# Side-chain swaps in a minibinder for a bacterial cupin

The target was a bacterial cupin-type protein, or possibly one domain of it. Its site spanned several strands and nearby loops, mixing aromatic side chains, acidic residues and exposed backbone.

Target sequence: MSNVMAPCKTHVDTTDYEPFNGFEAVLEGDPDAKVAWLRTESGGEGVLYTGMFTAEPSTFRYVFGGDESFHVLDGDLDIAVDGGDTVTLAPGDIASFPKGATSTWALRAPLRKFFVISG

Starting binder sequence: SREFRRLLERYIERLEEMEKEIDFTPEEFNQFAIIISMIRRVAKNPNNIRAIESLIRSIRRFMAESGVDAEKFLRVLEELAEKLEEYKRKLQ

Backbone model:
Amino acid sequence: MSNVMAPCKTHVDTTDYEPFNGFEAVLEGDPDAKVAWLRTESGGEGVLYTGMFTAEPSTFRYVFGGDESFHVLDGDLDIAVDGGDTVTLAPGDIASFPKGATSTWALRAPLRKFFVISG
Amino acid sequence: SREFRRLLERYIERLEEMEKEIDFTPEEFNQFAIIISMIRRVAKNPNNIRAIESLIRSIRRFMAESGVDAEKFLRVLEELAEKLEEYKRKLQ
């Protein structure tokens, strides 16, 4: 019955990236997106995905598959939520988007972010 | 471990090929991409029982929650979940 998970640690400068291709559509450029997972396992029955994400200048369609919060470490981008506002993000910004939101991401500079996805 | 890694890599190839013929909703496509990433993570470290458990739950949740009408695809997902369960039992 013990479900105590071991702690895990990484660093924002990790190099443990692997390709990620979860975009609905790429409209311009090549995101060449990568993810470095910190955690894909949860201590409970819910889902928890955490890690680092990088992408190159590009424009792509993305649906939020869970409630996602993230901290931009490097980047210069707009996220335009369908039927809603456009959020402009720069290093230091923290943003959160609800599961199910559909969006267009326009990356003007290489993006590096730490994300947490729940739900 | 090396044999299991190769098994998982073959499942990734099968699933990605089948995905080309499936009309996923954007949300389903995102969840599928996450599952593929989780399979890769397990393949890299097949002794991580918690990651295996999480992958099994994610597969089962996807099968239960998606509206995908692709019988072959769902059978392959169930087959993978069963093999993951079997492998997990061997580790314990």

The 92-residue binder met the target mainly through helices 2 and 3. All structures and binding effects here were computed rather than measured, so they may be mistaken. Each design was built on, and compared with, the best design so far. Swaps always refer to the binder.

## 1. N30L, A33R, I34Y and R57E

These swaps brought a predicted loss, and the binder could not be placed reliably. In helix 2, A33 had rested against target F20 and I34 against target Y49. Larger side chains may have crowded that face, but no single swap could be blamed.

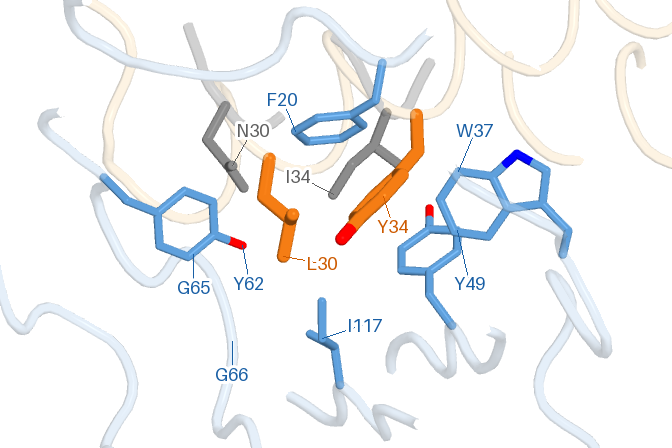
N30L and I34Y near target F20, W37, Y49 and Y62, with old side chains gray, new ones orange and target residues blue. Dashes in these pictures mark polar contacts in a single prediction; the text counts only contacts that most of the models share.

## 2. N30Q and M38L

The modelled interface improved, and both helix 2 swaps were kept. N30 had only grazed the target, whereas Q30 hydrogen-bonded to the backbone of target V63 and G65, plausibly thanks to its extra carbon of reach. Position 38 stayed hydrophobic, trading target Y49 for W37 while still touching T40. Either swap could have helped.

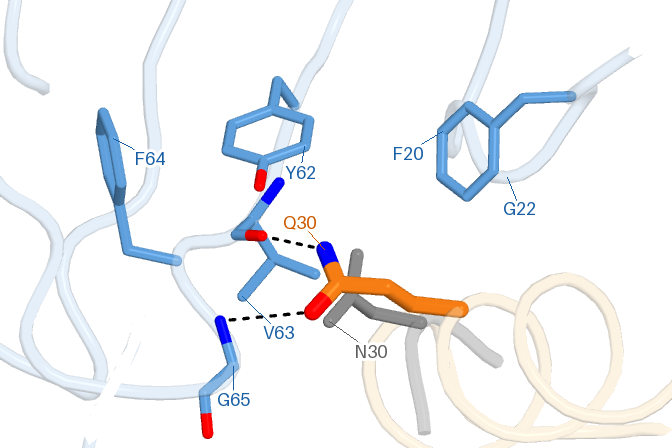
N30Q with target Y62, V63 and G65.

## 3. S54A

This helix 3 swap was predicted to diminish binding. Serine had hydrogen-bonded to both the backbone and side chain of target T40, which alanine hardly reached. The missing hydroxyl was the likely cost.

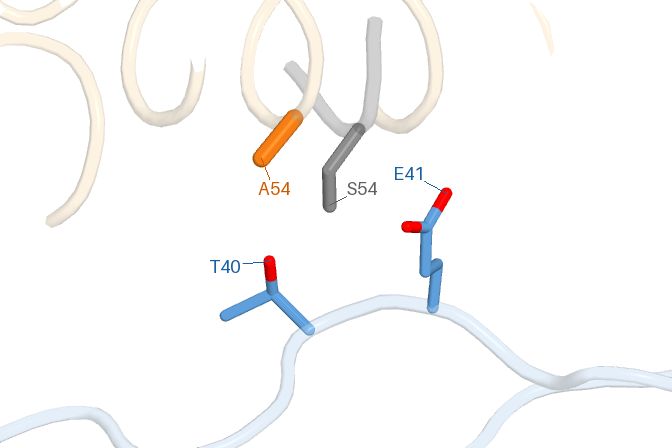
S54A beside target T40 and E41.

## 4. E21D, R40H, R41K and Y87R

Together these gave a predicted gain and were carried forward. In helix 2, R41 had lain against target W37, while K41 formed a salt bridge with target D16 and touched E18. H40 retained arginine's contact with target P19 but not E18. Positions 21 and 87 had no lasting target contacts. Lysine's pairing with the acidic loop was a plausible, unproven explanation.

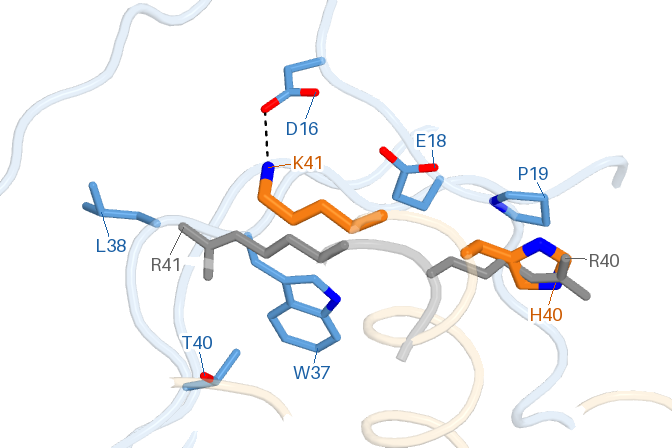
R41K and R40H with target D16, E18, P19 and W37.

## 5. F29P

Predicted binding stayed about level, so F29 remained. Near the start of helix 2, phenylalanine had leaned on target G22 and F23; proline met target E24 instead, and the binder shifted. Its Q30 gained hydrogen bonds to target Y62 and G65, while its E27 lost a salt bridge to target K99, perhaps an even trade.

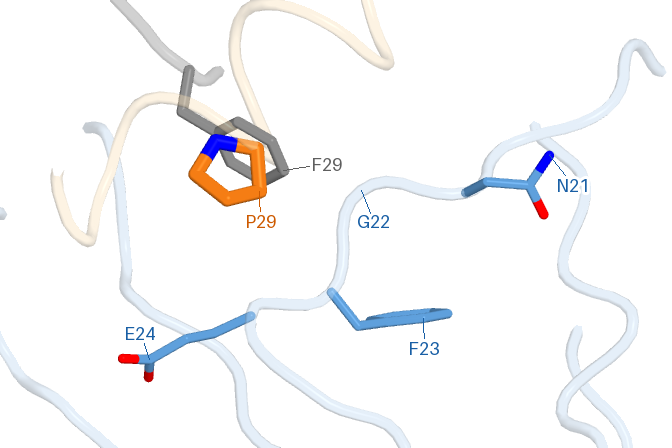
F29P beside target G22, F23 and E24.

## 6. R57K

The modelled interface neither improved nor deteriorated, and arginine stayed. Both side chains reached from helix 3 to form a salt bridge with target E41, suggesting that either positive group would serve.

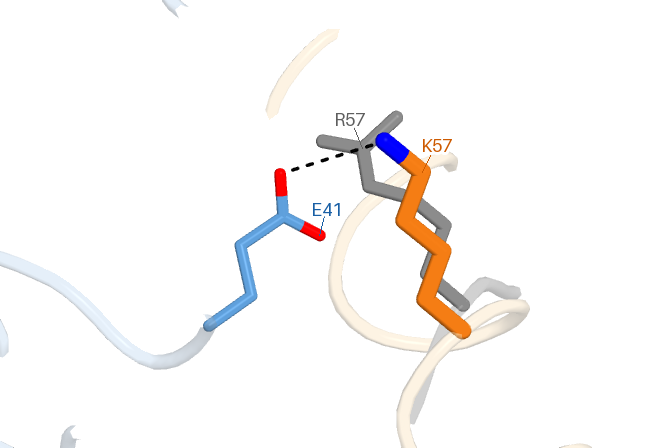
R57K facing target E41.

## 7. K41Y

A large predicted loss followed, so lysine was retained. Tyrosine settled against target W37, giving up the D16 salt bridge and E18 contact, and binder I34 lost touch with W37. A rigid, neutral ring seemed poorly suited to this acidic edge.

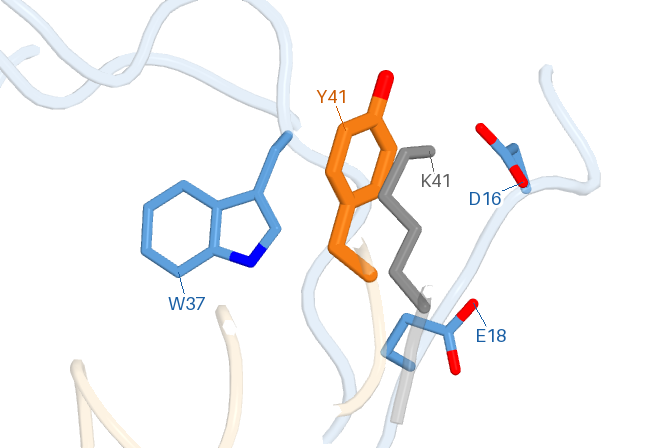
K41Y among target D16, E18 and W37.

## 8. A33G

This helix 2 swap was predicted to boost binding and was adopted. Both residues merely brushed the target's F20–G22 loop, but with glycine present, binder Q30 hydrogen-bonded to target Y62 and the G65 backbone. Glycine usually destabilizes helices; here, removing a methyl may have let the helix sit more snugly.

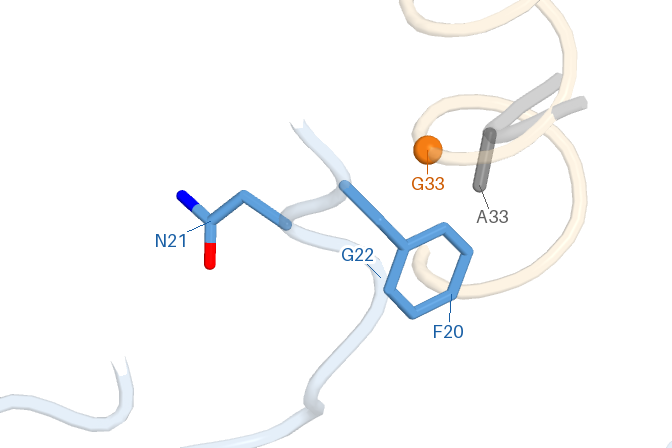
A33G next to target F20, N21 and G22.

## 9. K90R

There was no appreciable predicted change, and K90 stayed. This helix 4 swap preserved the charge, and neither residue engaged the target consistently.

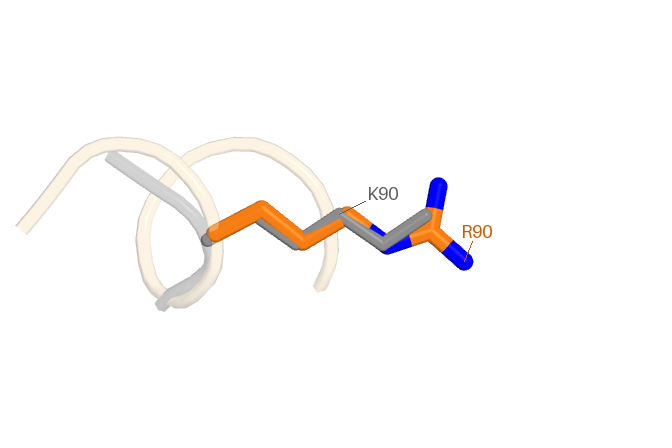
K90R, with no target residue near enough to show.

## 10. F29P

On the binder carrying G33, this swap yielded a predicted gain and was kept. Proline held the contact with target E24 and gave up F23. Neighboring Q30 formed a backbone-to-backbone hydrogen bond with target G22 and nestled against Y62, though it lost its G65 hydrogen bond.

Proline is often tolerated in a helix's first turn. Since it had been neutral in design 5, its benefit apparently depended on G33, perhaps because the two compact residues together let the backbones meet.

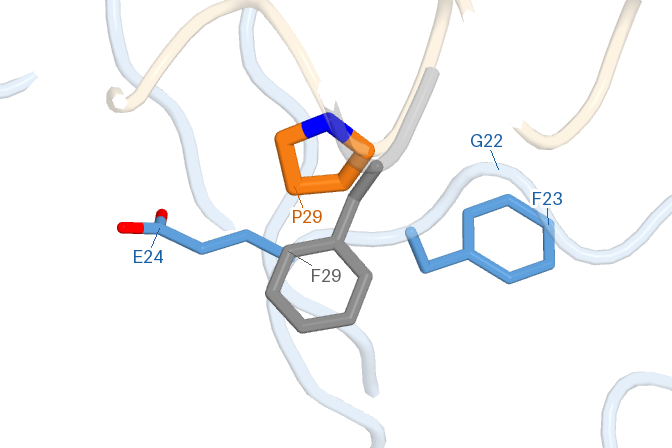
F29P near target G22, F23 and E24.

## 11. P26S, E27A, S37L and R61S

The modelled interface deteriorated sharply, leaving no dependable binding arrangement, and the set was dropped. Binder P26 and E27 had touched target V63, and R61 had touched target V47. In helix 2, S37 had hydrogen-bonded to target W37 and the P19 backbone, which leucine's bulkier, nonpolar side chain could not do. That made S37L a suspect, though it was never tested alone.

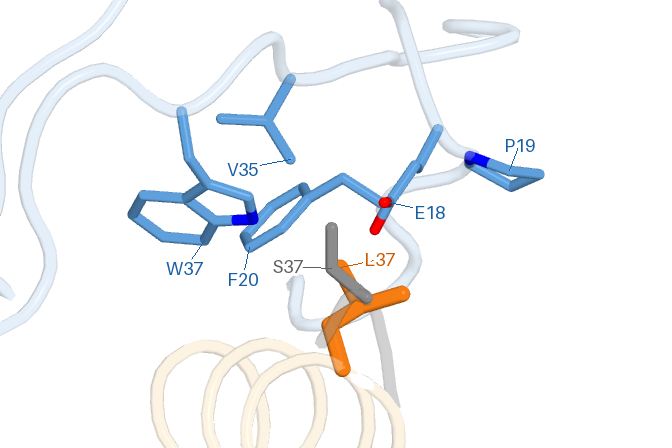
S37L with target P19, F20 and W37.

## 12. P29F and H40R

Restoring these two starting residues was predicted to diminish binding greatly, so neither was kept. Their own contacts hardly changed: position 29 still met target E24, and position 40 met E18 and P19. However, binder Q30 lost its backbone bond to target G22 and its packing against Y62 and G65. That partly mirrored design 10, although arginine may have shared the blame.

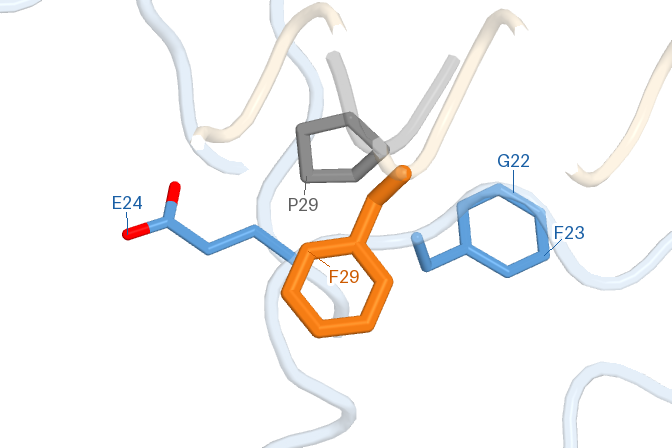
P29F alongside target G22, F23 and E24.

## 13. L38S

This single swap caused a large predicted loss, with no trustworthy placement of the binder, and L38 stayed. Leucine had pressed against target W37 from helix 2. Small, polar serine probably left that aromatic surface without a hydrophobic partner.

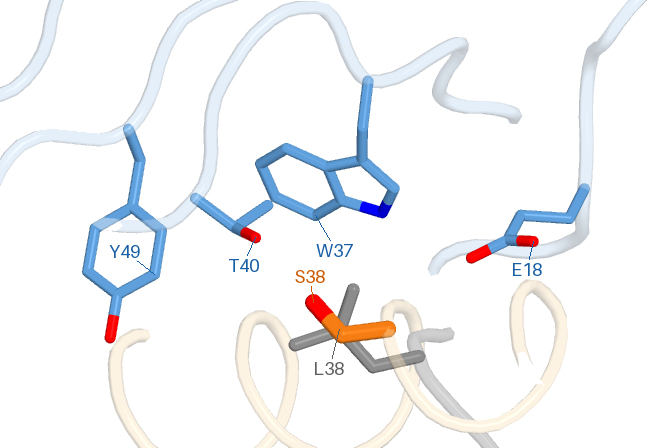
L38S near target W37, T40 and Y49.

## 14. R5Q and S58A

Predicted binding was essentially unchanged, and the pair was set aside. Position 5, in helix 1, had no regular target contact. In helix 3, alanine removed serine's hydrogen bond to target Y49, which therefore looked dispensable, unlike the bonds made by binder S54.

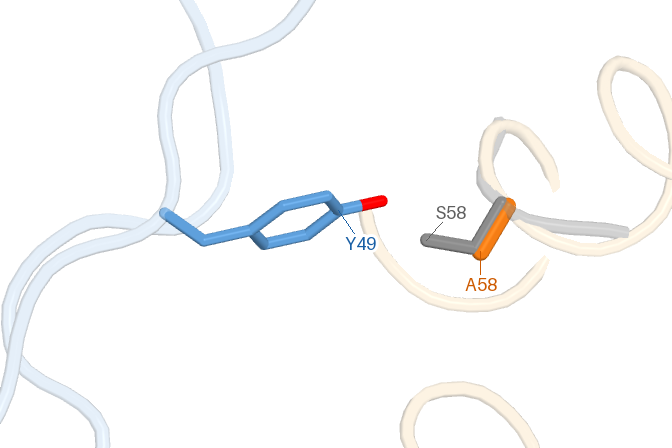
S58A beside target Y49.

## 15. N45H

The modelled interface held steady, and N45 remained. In the loop after helix 2, asparagine had made no lasting contact and histidine only skimmed target D16, apparently too lightly to matter.

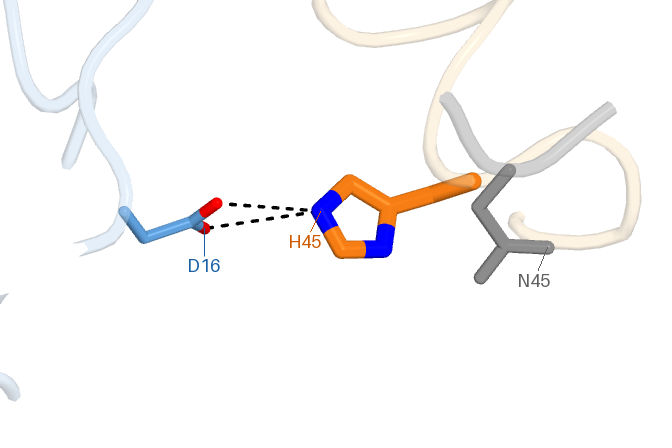
N45H near target D16.

## 16. Q31H, S58A and M63V

These swaps were predicted to boost binding and were all kept. In helix 2, Q31 had by now lost its starting hydrogen bond to the target's G65 backbone. H31 restored it and packed against G65, while binder E27 formed a salt bridge with target K99. A58 again gave up the Y49 bond, and position 63 stayed out of contact. Histidine's ring, able both to pack and to hydrogen-bond, was the likeliest contributor, but was not isolated.

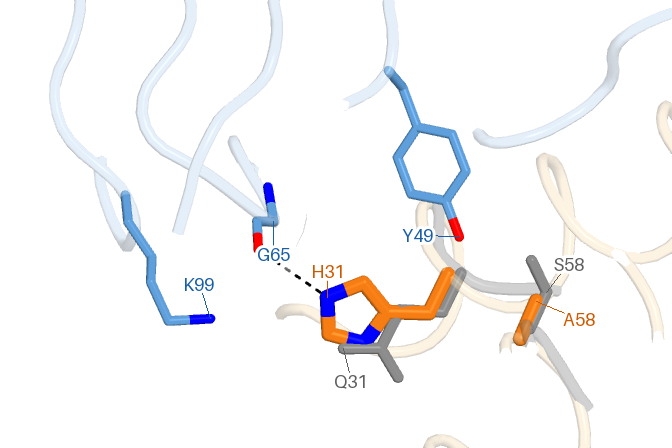
Q31H and S58A with target Y49, G65 and K99.

## What this target wants from a binder

Design 16 was the overall best, with a confidently modelled interface and a large predicted gain over the start.

Final binder sequence: SREFRRLLERYIERLEEMEKDIDFTPEEPQHFGIIISLIHKVAKNPNNIRAIESLIRAIRRFVAESGVDAEKFLRVLEELAEKLEERKRKLQ

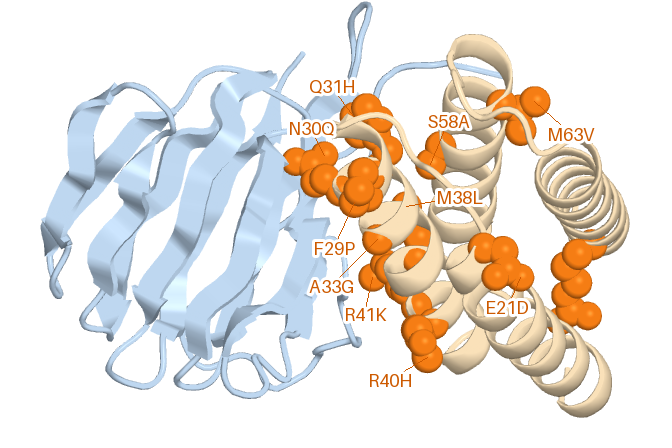
The final complex, with the target pale blue, the binder pale orange and side chains changed from the start as orange spheres.

The predictions favored a hydrophobic center, with binder I34 and L38 against target W37, flanked by Y49 and T40. They also favored compact P29 and G33 together beside the target's F20–E24 stretch.

Around that center, the preferred binder residues were polar: Q30 bonding to target G22 and Y62, H31 to G65, S37 to P19 and W37, and S54 to T40. Positive side chains suited the acidic edges, with binder K41 and K44 by the target's D16–E18 loop and arginine or lysine at 57 facing target E41.

The predictions argued against serine at 38, tyrosine at 41 and alanine at 54. Less certainly, since those swaps came in groups, they also discouraged bulkier residues at 33, 34 and 37.